A loop methionine flanked by greasy helix side chains marks this site on shikimate kinase, and the binder facing it is a nanobody. All structures and binding effects here come from computation, with nothing measured.

Target: MQSDQVRNIILVGFMASGKSSVARAISRRCHWPRIDADEEIVTRARKPISEIFKDSGEDAFRTLEREVVSDICSETGRIISPGGGSFMDEENRRVMLECGTVFYLSAQPETIHWRITRGNPNAPVRPLLGAGNPLARIKELLAERAPVYSQAHHKVETDGLTSDQVAQAILKICGPGIRQYI

Starting nanobody: DVQLVESGGGLVHPGGSLRLSCAASGRTSSIYHMGWFRQAPGKDREFVAAINLEIDYAYYADSVQGRFTISRDNDKNSVYLQMNSLKPEDTAVYYCAASMLEEVELKEEDFAYWGRGTQVTVSS

A model of the two together, with the target as the first chain:
């Protein structure tokens, strides 16, 4: 059902898509607090995520992740950054799509690859036999995840844009729908 | 649970090479990173190299860049560290580590599972 009201801004996307820096840029402009789901998990568990996996296993982590996502989505006026892989979980995705406006931060595989390898002296200058091929893997994973990311309310192409420009584009899409929370 | 077993350590002359192996067993399907740390006597454990298994992306400490290469087998249950041009300062116990976190690169605190270690000694 259509609504002009933006209850929460939720940023999803592949690694190196700029979710954290874009969230910061949006927060500076609209004065909504940023909520990082992984930080909330750490706070509730009172231990690092690696210790949650070590002590209790993956299933316990995923259960806690679902609880955290549900709780942070129960409020409004927030910029929510779900943890890596969180949007791939069907229950988390359903909750996020209901509690806010989900923006997919999209980038071409070549852009993601460049962002990952930038400043790494190990960047592929030449093909290496037996070495990984990150560009090929990124292409494969993005294609595999495309049906899930396509469920986001909006797709924002980030290639060639700064985090500030992406944030401005997102806020333009939101328009007057967020002013009632400022 | 995940268990990690290192092998391939030993004694080598300066300038020599060694290849370390780490085999993972148990609940390995969600391991997204495997890597190597090392600890010399009386020093803190330090990062050496790791690979993001999700995207086949290797990352290295500056001190080993260009000399060490991390790689994996096709089934993602084993990783290898090829160590070339070894120096006396590379002498340490080398530990395999693994993580289920989905970041591009990880810090030591992000690794949940650790092997027992294998000794590498570089000596004249």
């Amino acid at each position: 059902m259509q609504s002009d009201q933006v209850r929460n801004i939720i940023l999803v996307g592949f690694m190196a898509s700029g979710k954290s820096s874009v969230a910061r840029a949006i927060s500076r402009r609209c004065h909504w607090p940023r909520i990082d789901a992984d930080e909330e998990i750490v706070t509730r568990a009172r231990k690092p995520i690696s210790e949650i996996f070590k002590d209790s296993g993956e299933d316990a982590f995923r259960t806690l992740e679902r609880e955290v996502v549900s709780d942070i989505c129960s409020e409004t006026g927030r910029i929510i950054s779900p943890g890596g892989g969180s949007f791939m979980d069907e229950e988390n995705r359903r909750v996020m799509l209901e509690c806010g406006t989900v923006f997919y931060l999209s980038a071409q595989p070549e852009t993601i690859h460049w962002r990952i390898t930038r400043g790494n002296p190990n960047a592929p200058v030449r093909p290496l036999l037996g070495a990984g091929n990150p560009l090929a893997r990124i292409k494969e994973l993005l294609a595999e995840r495309a049906p899930v990311y396509s469920q986001a309310h909006h797709k924002v192409e980030t290639d060639g844009l700064t985090s500030d420009q992406v944030a401005q584009a997102i806020l333009k899409i939101c328009g007057p729908g967020i002013r009632q929370y400022i | 649970d995940v268990q990690l077993v290192e092998s391939g350590g030993g004694l080598v002359h300066p300038g020599g090479s060694l290849r370390l192996s780490c085999a993972a067993s148990g609940r390995t399907s969600s391991i997204y990173h495997m890597g190597w740390f090392r600890q010399a006597p009386g020093k803190d454990r330090e990062f050496v190299a790791a690979i993001n298994l999700e995207i086949d992306y290797a990352y290295y400490a500056d001190s080993v860049q260009g000399r060490f290469t991390i790689s994996r087998d096709n089934d993602k249950n084993s990783v290898y560290l090829q160590m070339n041009s070894l120096k006396p300062e590379d002498t340490a116990v080398y530990y395999c580590a693994a993580s289920m976190l989905e970041e591009v690169e990880l810090k030591e605190e992000d690794f949940a599972y650790w092997g027992r270690g294998t000794q590498v000694t570089v000596s004249s």

Numbering is sequential along each chain, not Kabat or IMGT. Edits are always to the binder, and each variant is built from and compared with the incumbent, the best design so far.

L106Y and F111Y both sit in CDR3, where Leu106 has no steady partner and Phe111 only grazes target Ser50. In silico, affinity declines relative to the starting design, which stays the incumbent. Neither tyrosine gains a contact, while binder Ile55 and Val104 both lose target Met15. The loop may be settling differently, at a cost in hydrophobic contact.

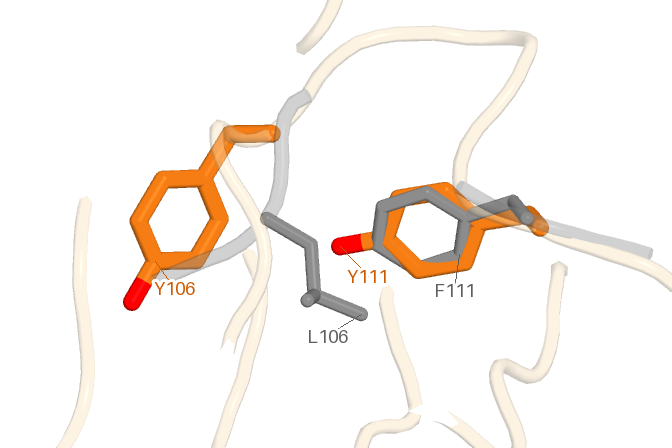
F111Y and L106Y, with no target residue near enough to draw; close-ups show old side chains in gray, new ones in orange and the target in blue. Throughout, dashed lines are the polar contacts of just the one model drawn; the text follows the consensus of the predictions, so the two can differ.

E105Q and A112S, also in CDR3, change a glutamate with no lasting contact and an alanine resting against target Ser50. The predicted interaction is strengthened, and both edits carry forward. Gln105 still has no partner, but Ser112 hydrogen-bonds to the backbone of Ser50 and meets target Lys54. A small hydroxyl plausibly suits this polar helix surface.

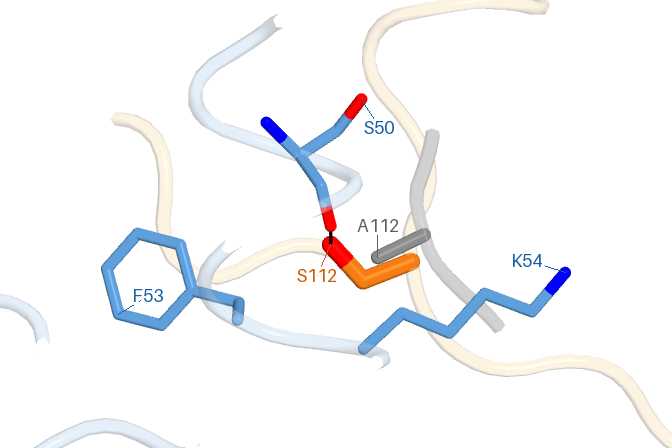
A112S beside target Ser50, Phe53 and Lys54.

S112A takes that serine, with its Ser50 and Lys54 contacts, back to alanine while keeping Gln105. Computed affinity decreases, so the serine stays. Alanine merely leans on Ser50, and binder Met100 loses touch with target Glu58. This isolates a benefit from the serine, probably through its hydrogen bond.

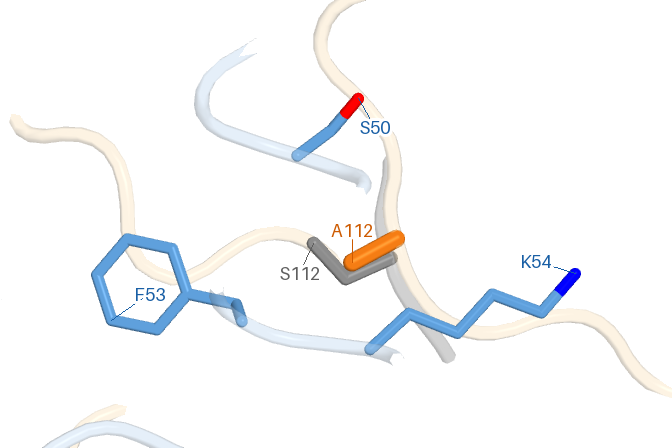
S112A with target Ser50, Phe53 and Lys54.

S30G removes a CDR1 serine that starts out hydrogen-bonded to target Glu58, and Y57V shrinks a CDR2 tyrosine lying against target Ile116 and Pro134. This binder is predicted to engage far less tightly, and the incumbent stands. Valine keeps both neighbours, but glycine holds nothing and the pose shifts. The missing hydroxyl, a floppier CDR1 or the smaller residue at 57 could each be responsible.

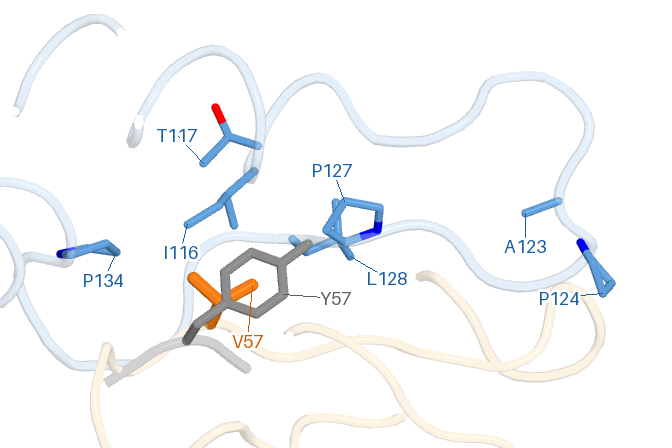
Y57V among target Ile116, Pro127, Leu128 and Pro134.

N52R, Y57L and L106Y come together. In CDR2, Asn52 brushes target Met15 and Tyr57 meets Ile116 and Pro134, while CDR3's Leu106 has no partner. In silico, affinity improves, and this becomes the incumbent. Arg52 lies against Met15, Leu57 sits between target Pro127 and Pro134, and Tyr106 reaches target Val125. Binder Phe47 also gains Val125 and Ile55 gains Ile116 and Pro134, though Val104 loses its contacts. Broader nonpolar contact with the target's proline-rich loop is a likely reason, but no single edit can take the credit, and L106Y also appeared in a losing pair.

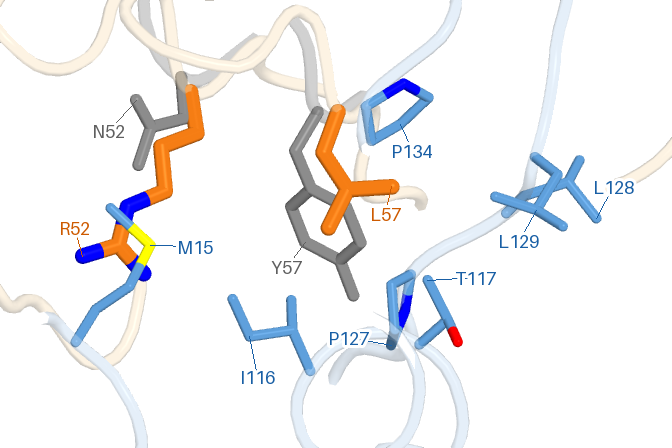
Y57L and N52R near target Met15, Ile116, Pro127 and Pro134.

R52K swaps the arginine against target Met15, and F111Q replaces the ring skimming target Ser50. The modelled interaction is greatly weakened, so neither is kept. Both new residues retain those contacts, but binder Ile55 loses Ile116, Ser112 loses Lys54, and Tyr113 loses a hydrogen bond to target Phe53's backbone. The damage looks indirect, as though one or both original side chains help shape the binder's loops.

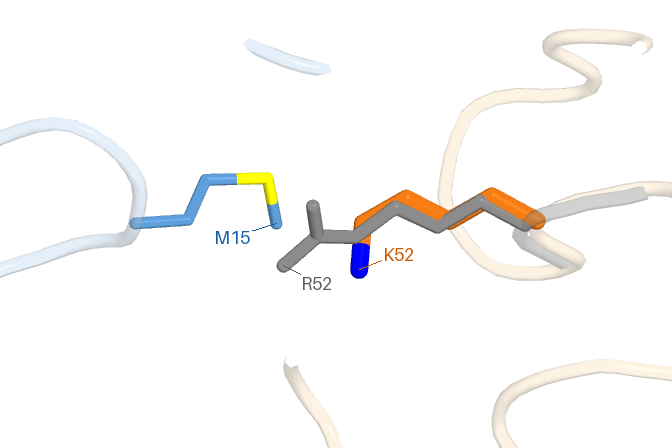
R52K next to target Met15.

D56E lengthens a CDR2 aspartate at the fringe of target Gly132, Pro134 and Arg137. Predicted affinity roughly matches the incumbent's, and Asp56 stays. Glutamate only grazes Gly132 and Pro134, forming no salt bridge with Arg137, so the extra reach apparently buys nothing.

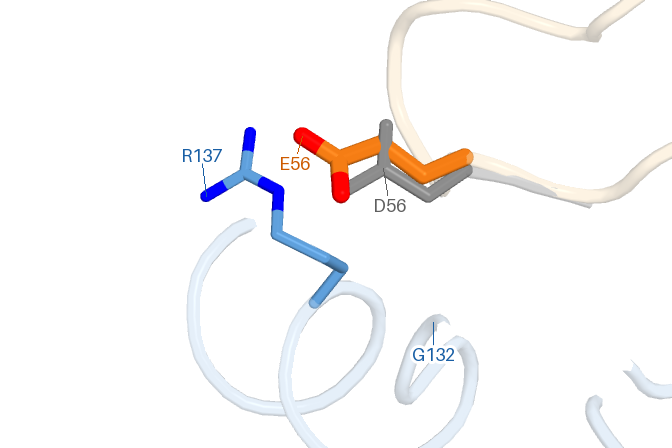
D56E near target Gly132 and Arg137.

I55Y enlarges the CDR2 isoleucine nestled among target Met15, Ile116, Pro134 and Arg137, while S112L replaces the serine bonded to Ser50's backbone. This binder is expected to engage far less tightly and is dropped. It has no reliable pose from which to read contacts. Tyrosine may overfill the pocket, and leucine cannot make the serine's hydrogen bond, but the two effects cannot be separated.

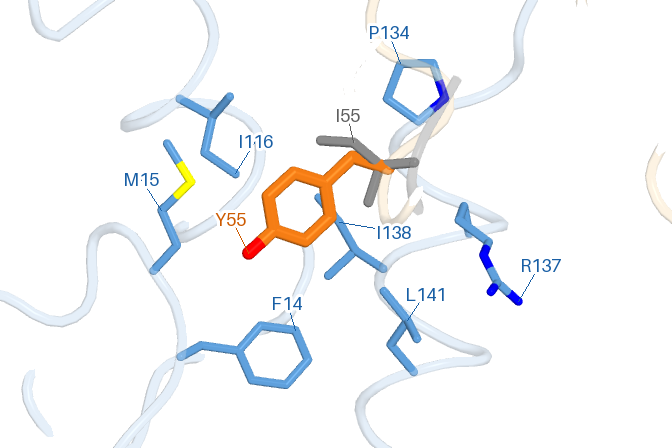
I55Y amid target Met15, Ile116, Pro134, Arg137 and Ile138.

D56Q neutralizes the aspartate near target Gly132 and Arg137, and Y106K replaces the ring against target Val125. In silico, affinity falls steeply, leaving the incumbent in place. Gln56 meets Gly132, Lys106 hardly reaches target Asn122, and the pose moves, parting binder Phe47 from Val125 and Leu57 from Pro127. Losing an aromatic on that loop could explain it, as could losing an acid near Arg137.

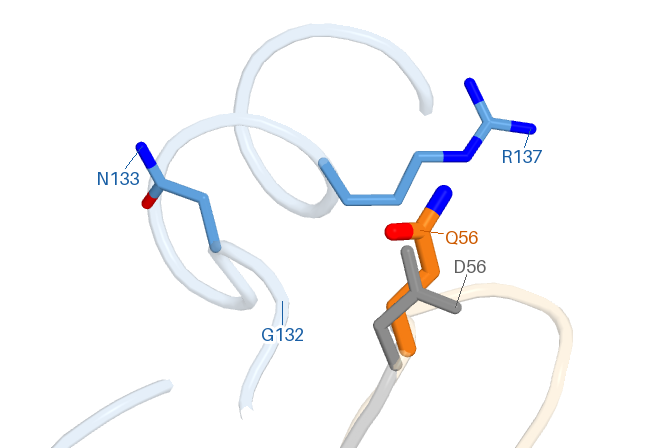
D56Q beside target Gly132, Asn133 and Arg137.

E54L changes a CDR2 glutamate that forms a salt bridge with target Arg145, touches Leu141 and makes a backbone hydrogen bond with Arg137. The predicted interaction is about preserved, and Glu54 is retained. Leucine gives up the salt bridge, keeps the other two contacts and adds target Met15. Hydrophobic contact seems to repay the lost charge pair.

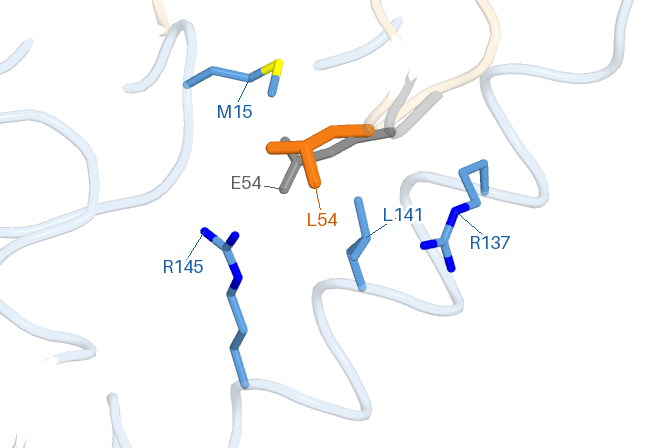
E54L with target Met15, Arg137, Leu141 and Arg145.

M100V, E102H and Y113V all alter CDR3. Met100 touches target Phe53, Glu102 meets Gly84 and hydrogen-bonds to Gly85's backbone, and Tyr113 bonds to Phe53's backbone. Computed affinity decreases, and the set is discarded. Val100 keeps Phe53 and His102 keeps Gly84, but both hydrogen bonds vanish, along with binder Ser112's hold on Ser50 and Lys54. Those combined losses probably account for the decline.

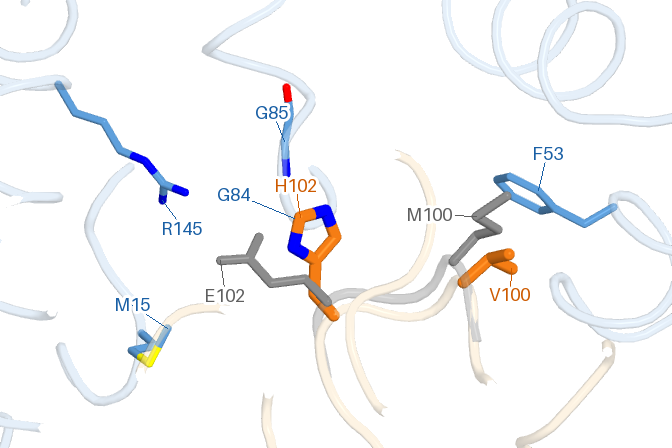
E102H and M100V near target Phe53, Gly84 and Gly85.

I55K, on its own, changes the isoleucine surrounded by target Met15, Ile116, Pro134 and Arg137. This binder is predicted to engage far less tightly, so Ile55 stays. No dependable pose emerges. Burying a positive charge in a greasy pocket beside an arginine is the likely problem.

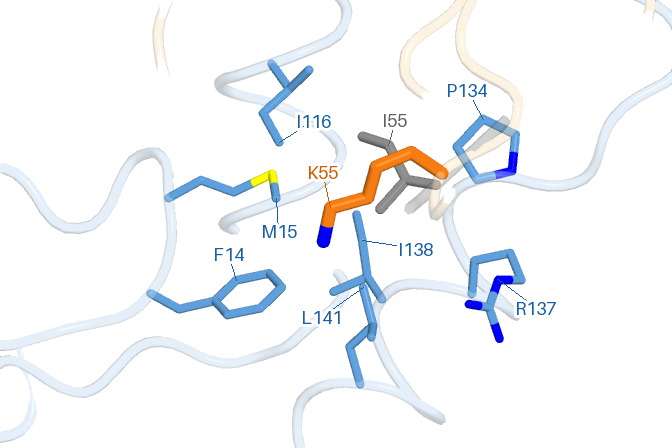
I55K laid onto the earlier design's pose, among target Met15, Ile116, Arg137 and Ile138.

R27H, L57R and L101Y span all three CDRs. Arg27 forms salt bridges with target Glu58 and Asp59, Leu57 lies between Pro127 and Pro134, and Leu101 touches Ile49. In silico, affinity declines sharply, and the incumbent is unchanged. The pose is too uncertain to read. Histidine probably weakens the charge pairing, arginine brings charge to a nonpolar patch, and tyrosine adds bulk, so any of them could be at fault.

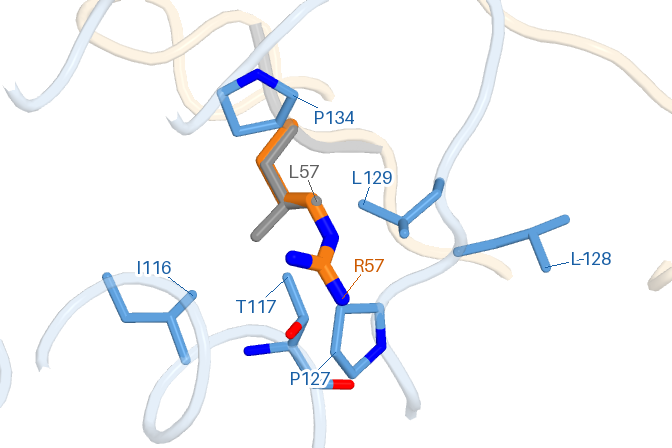
L57R laid onto the earlier design's pose, near target Ile116, Pro127 and Pro134.

A58F enlarges a CDR2 alanine whose backbone hydrogen-bonds to that of target Leu128. The modelled interaction is strengthened, making this the incumbent. Phe58 keeps the bond and adds contact with target Ala131. Binder Tyr59 and Gln105 gain target Arg126 and Pro124 respectively, although backbone hydrogen bonds from binder Tyr60 and Glu102 go. With the main chain already anchored, the ring presumably covers more of the target loop at little cost.

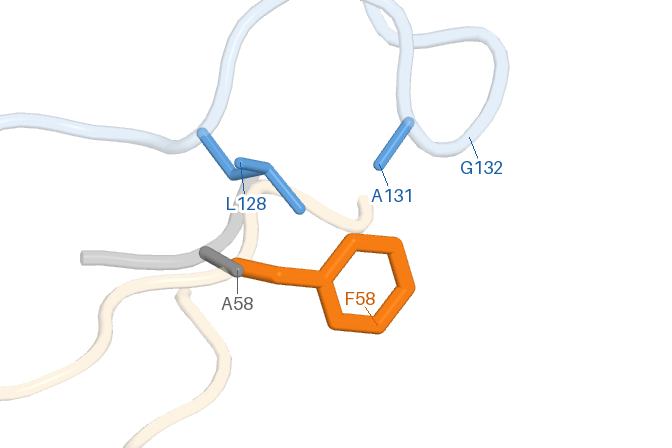
A58F against target Leu128, Ala131 and Gly132.

Y32K replaces a CDR1 tyrosine with no steady partner, and M100V shortens the methionine on target Phe53. Predicted affinity increases, and both carry forward. Val100 keeps Phe53, but Lys32 lands near the like charge of target Arg145, and binder Tyr113 loses its hydrogen bond. The contacts do not explain this gain. It does suggest that M100V was not the main trouble in the earlier triple edit.

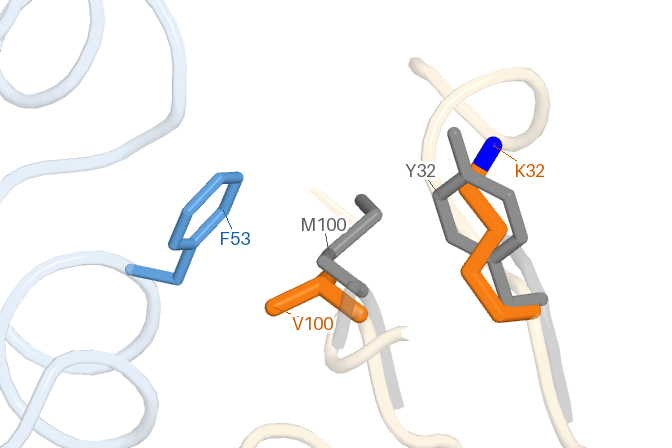
M100V and Y32K, with target Phe53.

I55P changes the isoleucine now touching target Met15, Ile116, Arg137 and Ile138. This binder is expected to engage far less tightly and is set aside. Proline keeps all those neighbours and adds Pro134, so lost contacts are not the explanation. Its ring may strain CDR2 or fill the pocket less well. Taken with tyrosine and lysine, it suggests that both shape and hydrophobicity matter here.

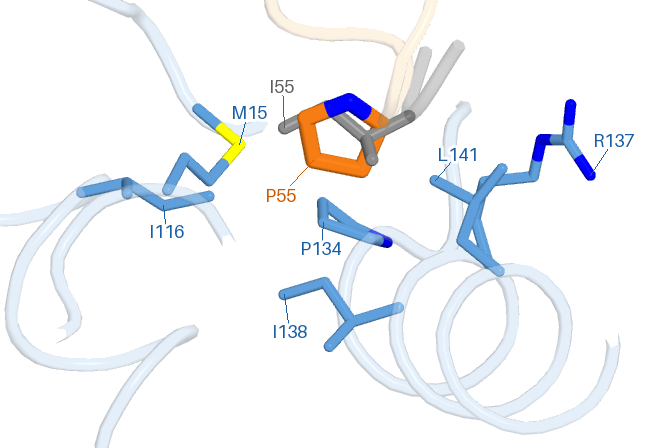
I55P among target Met15, Ile116, Pro134, Arg137 and Ile138.

The best design overall carries Y32K, N52R, Y57L, A58F, M100V, E105Q, L106Y and A112S. It has a confidently modelled interface and is predicted to bind far better than the start.

Final nanobody: DVQLVESGGGLVHPGGSLRLSCAASGRTSSIKHMGWFRQAPGKDREFVAAIRLEIDLFYYADSVQGRFTISRDNDKNSVYLQMNSLKPEDTAVYYCAASVLEEVQYKEEDFSYWGRGTQVTVSS

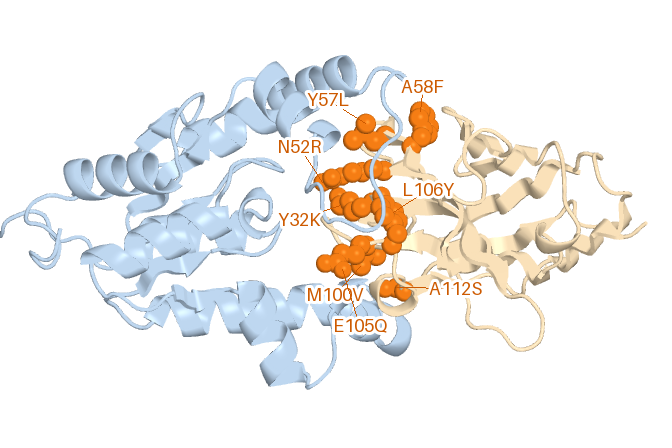
The final complex, with the target in pale blue, the binder in pale orange and side chains that differ from the start as orange spheres.

For this target, the predictions favor a hydrophobic CDR2 core. Keep Ile55 in the pocket of target Met15, Ile116 and Ile138, and add Phe58 beside target Leu128 and Ala131. With less certainty, since they changed alongside other residues, they favor Arg52, Leu57 between the target's prolines and Tyr106 on target Val125. On the other flank, they favor a small hydrogen-bond donor, Ser112, at target Ser50. The best design also keeps aliphatic Val100 and Leu101 on target Phe53 and Ile49, and basic Arg27 against target Glu58 and Asp59.

Binder position 54 accepts glutamate or leucine, and 56 accepts either acid. Avoid charge, proline and probably large rings at 55, and be wary of putting charges at 57 or 106 or stripping CDR3's hydrogen bonds to the target's helix.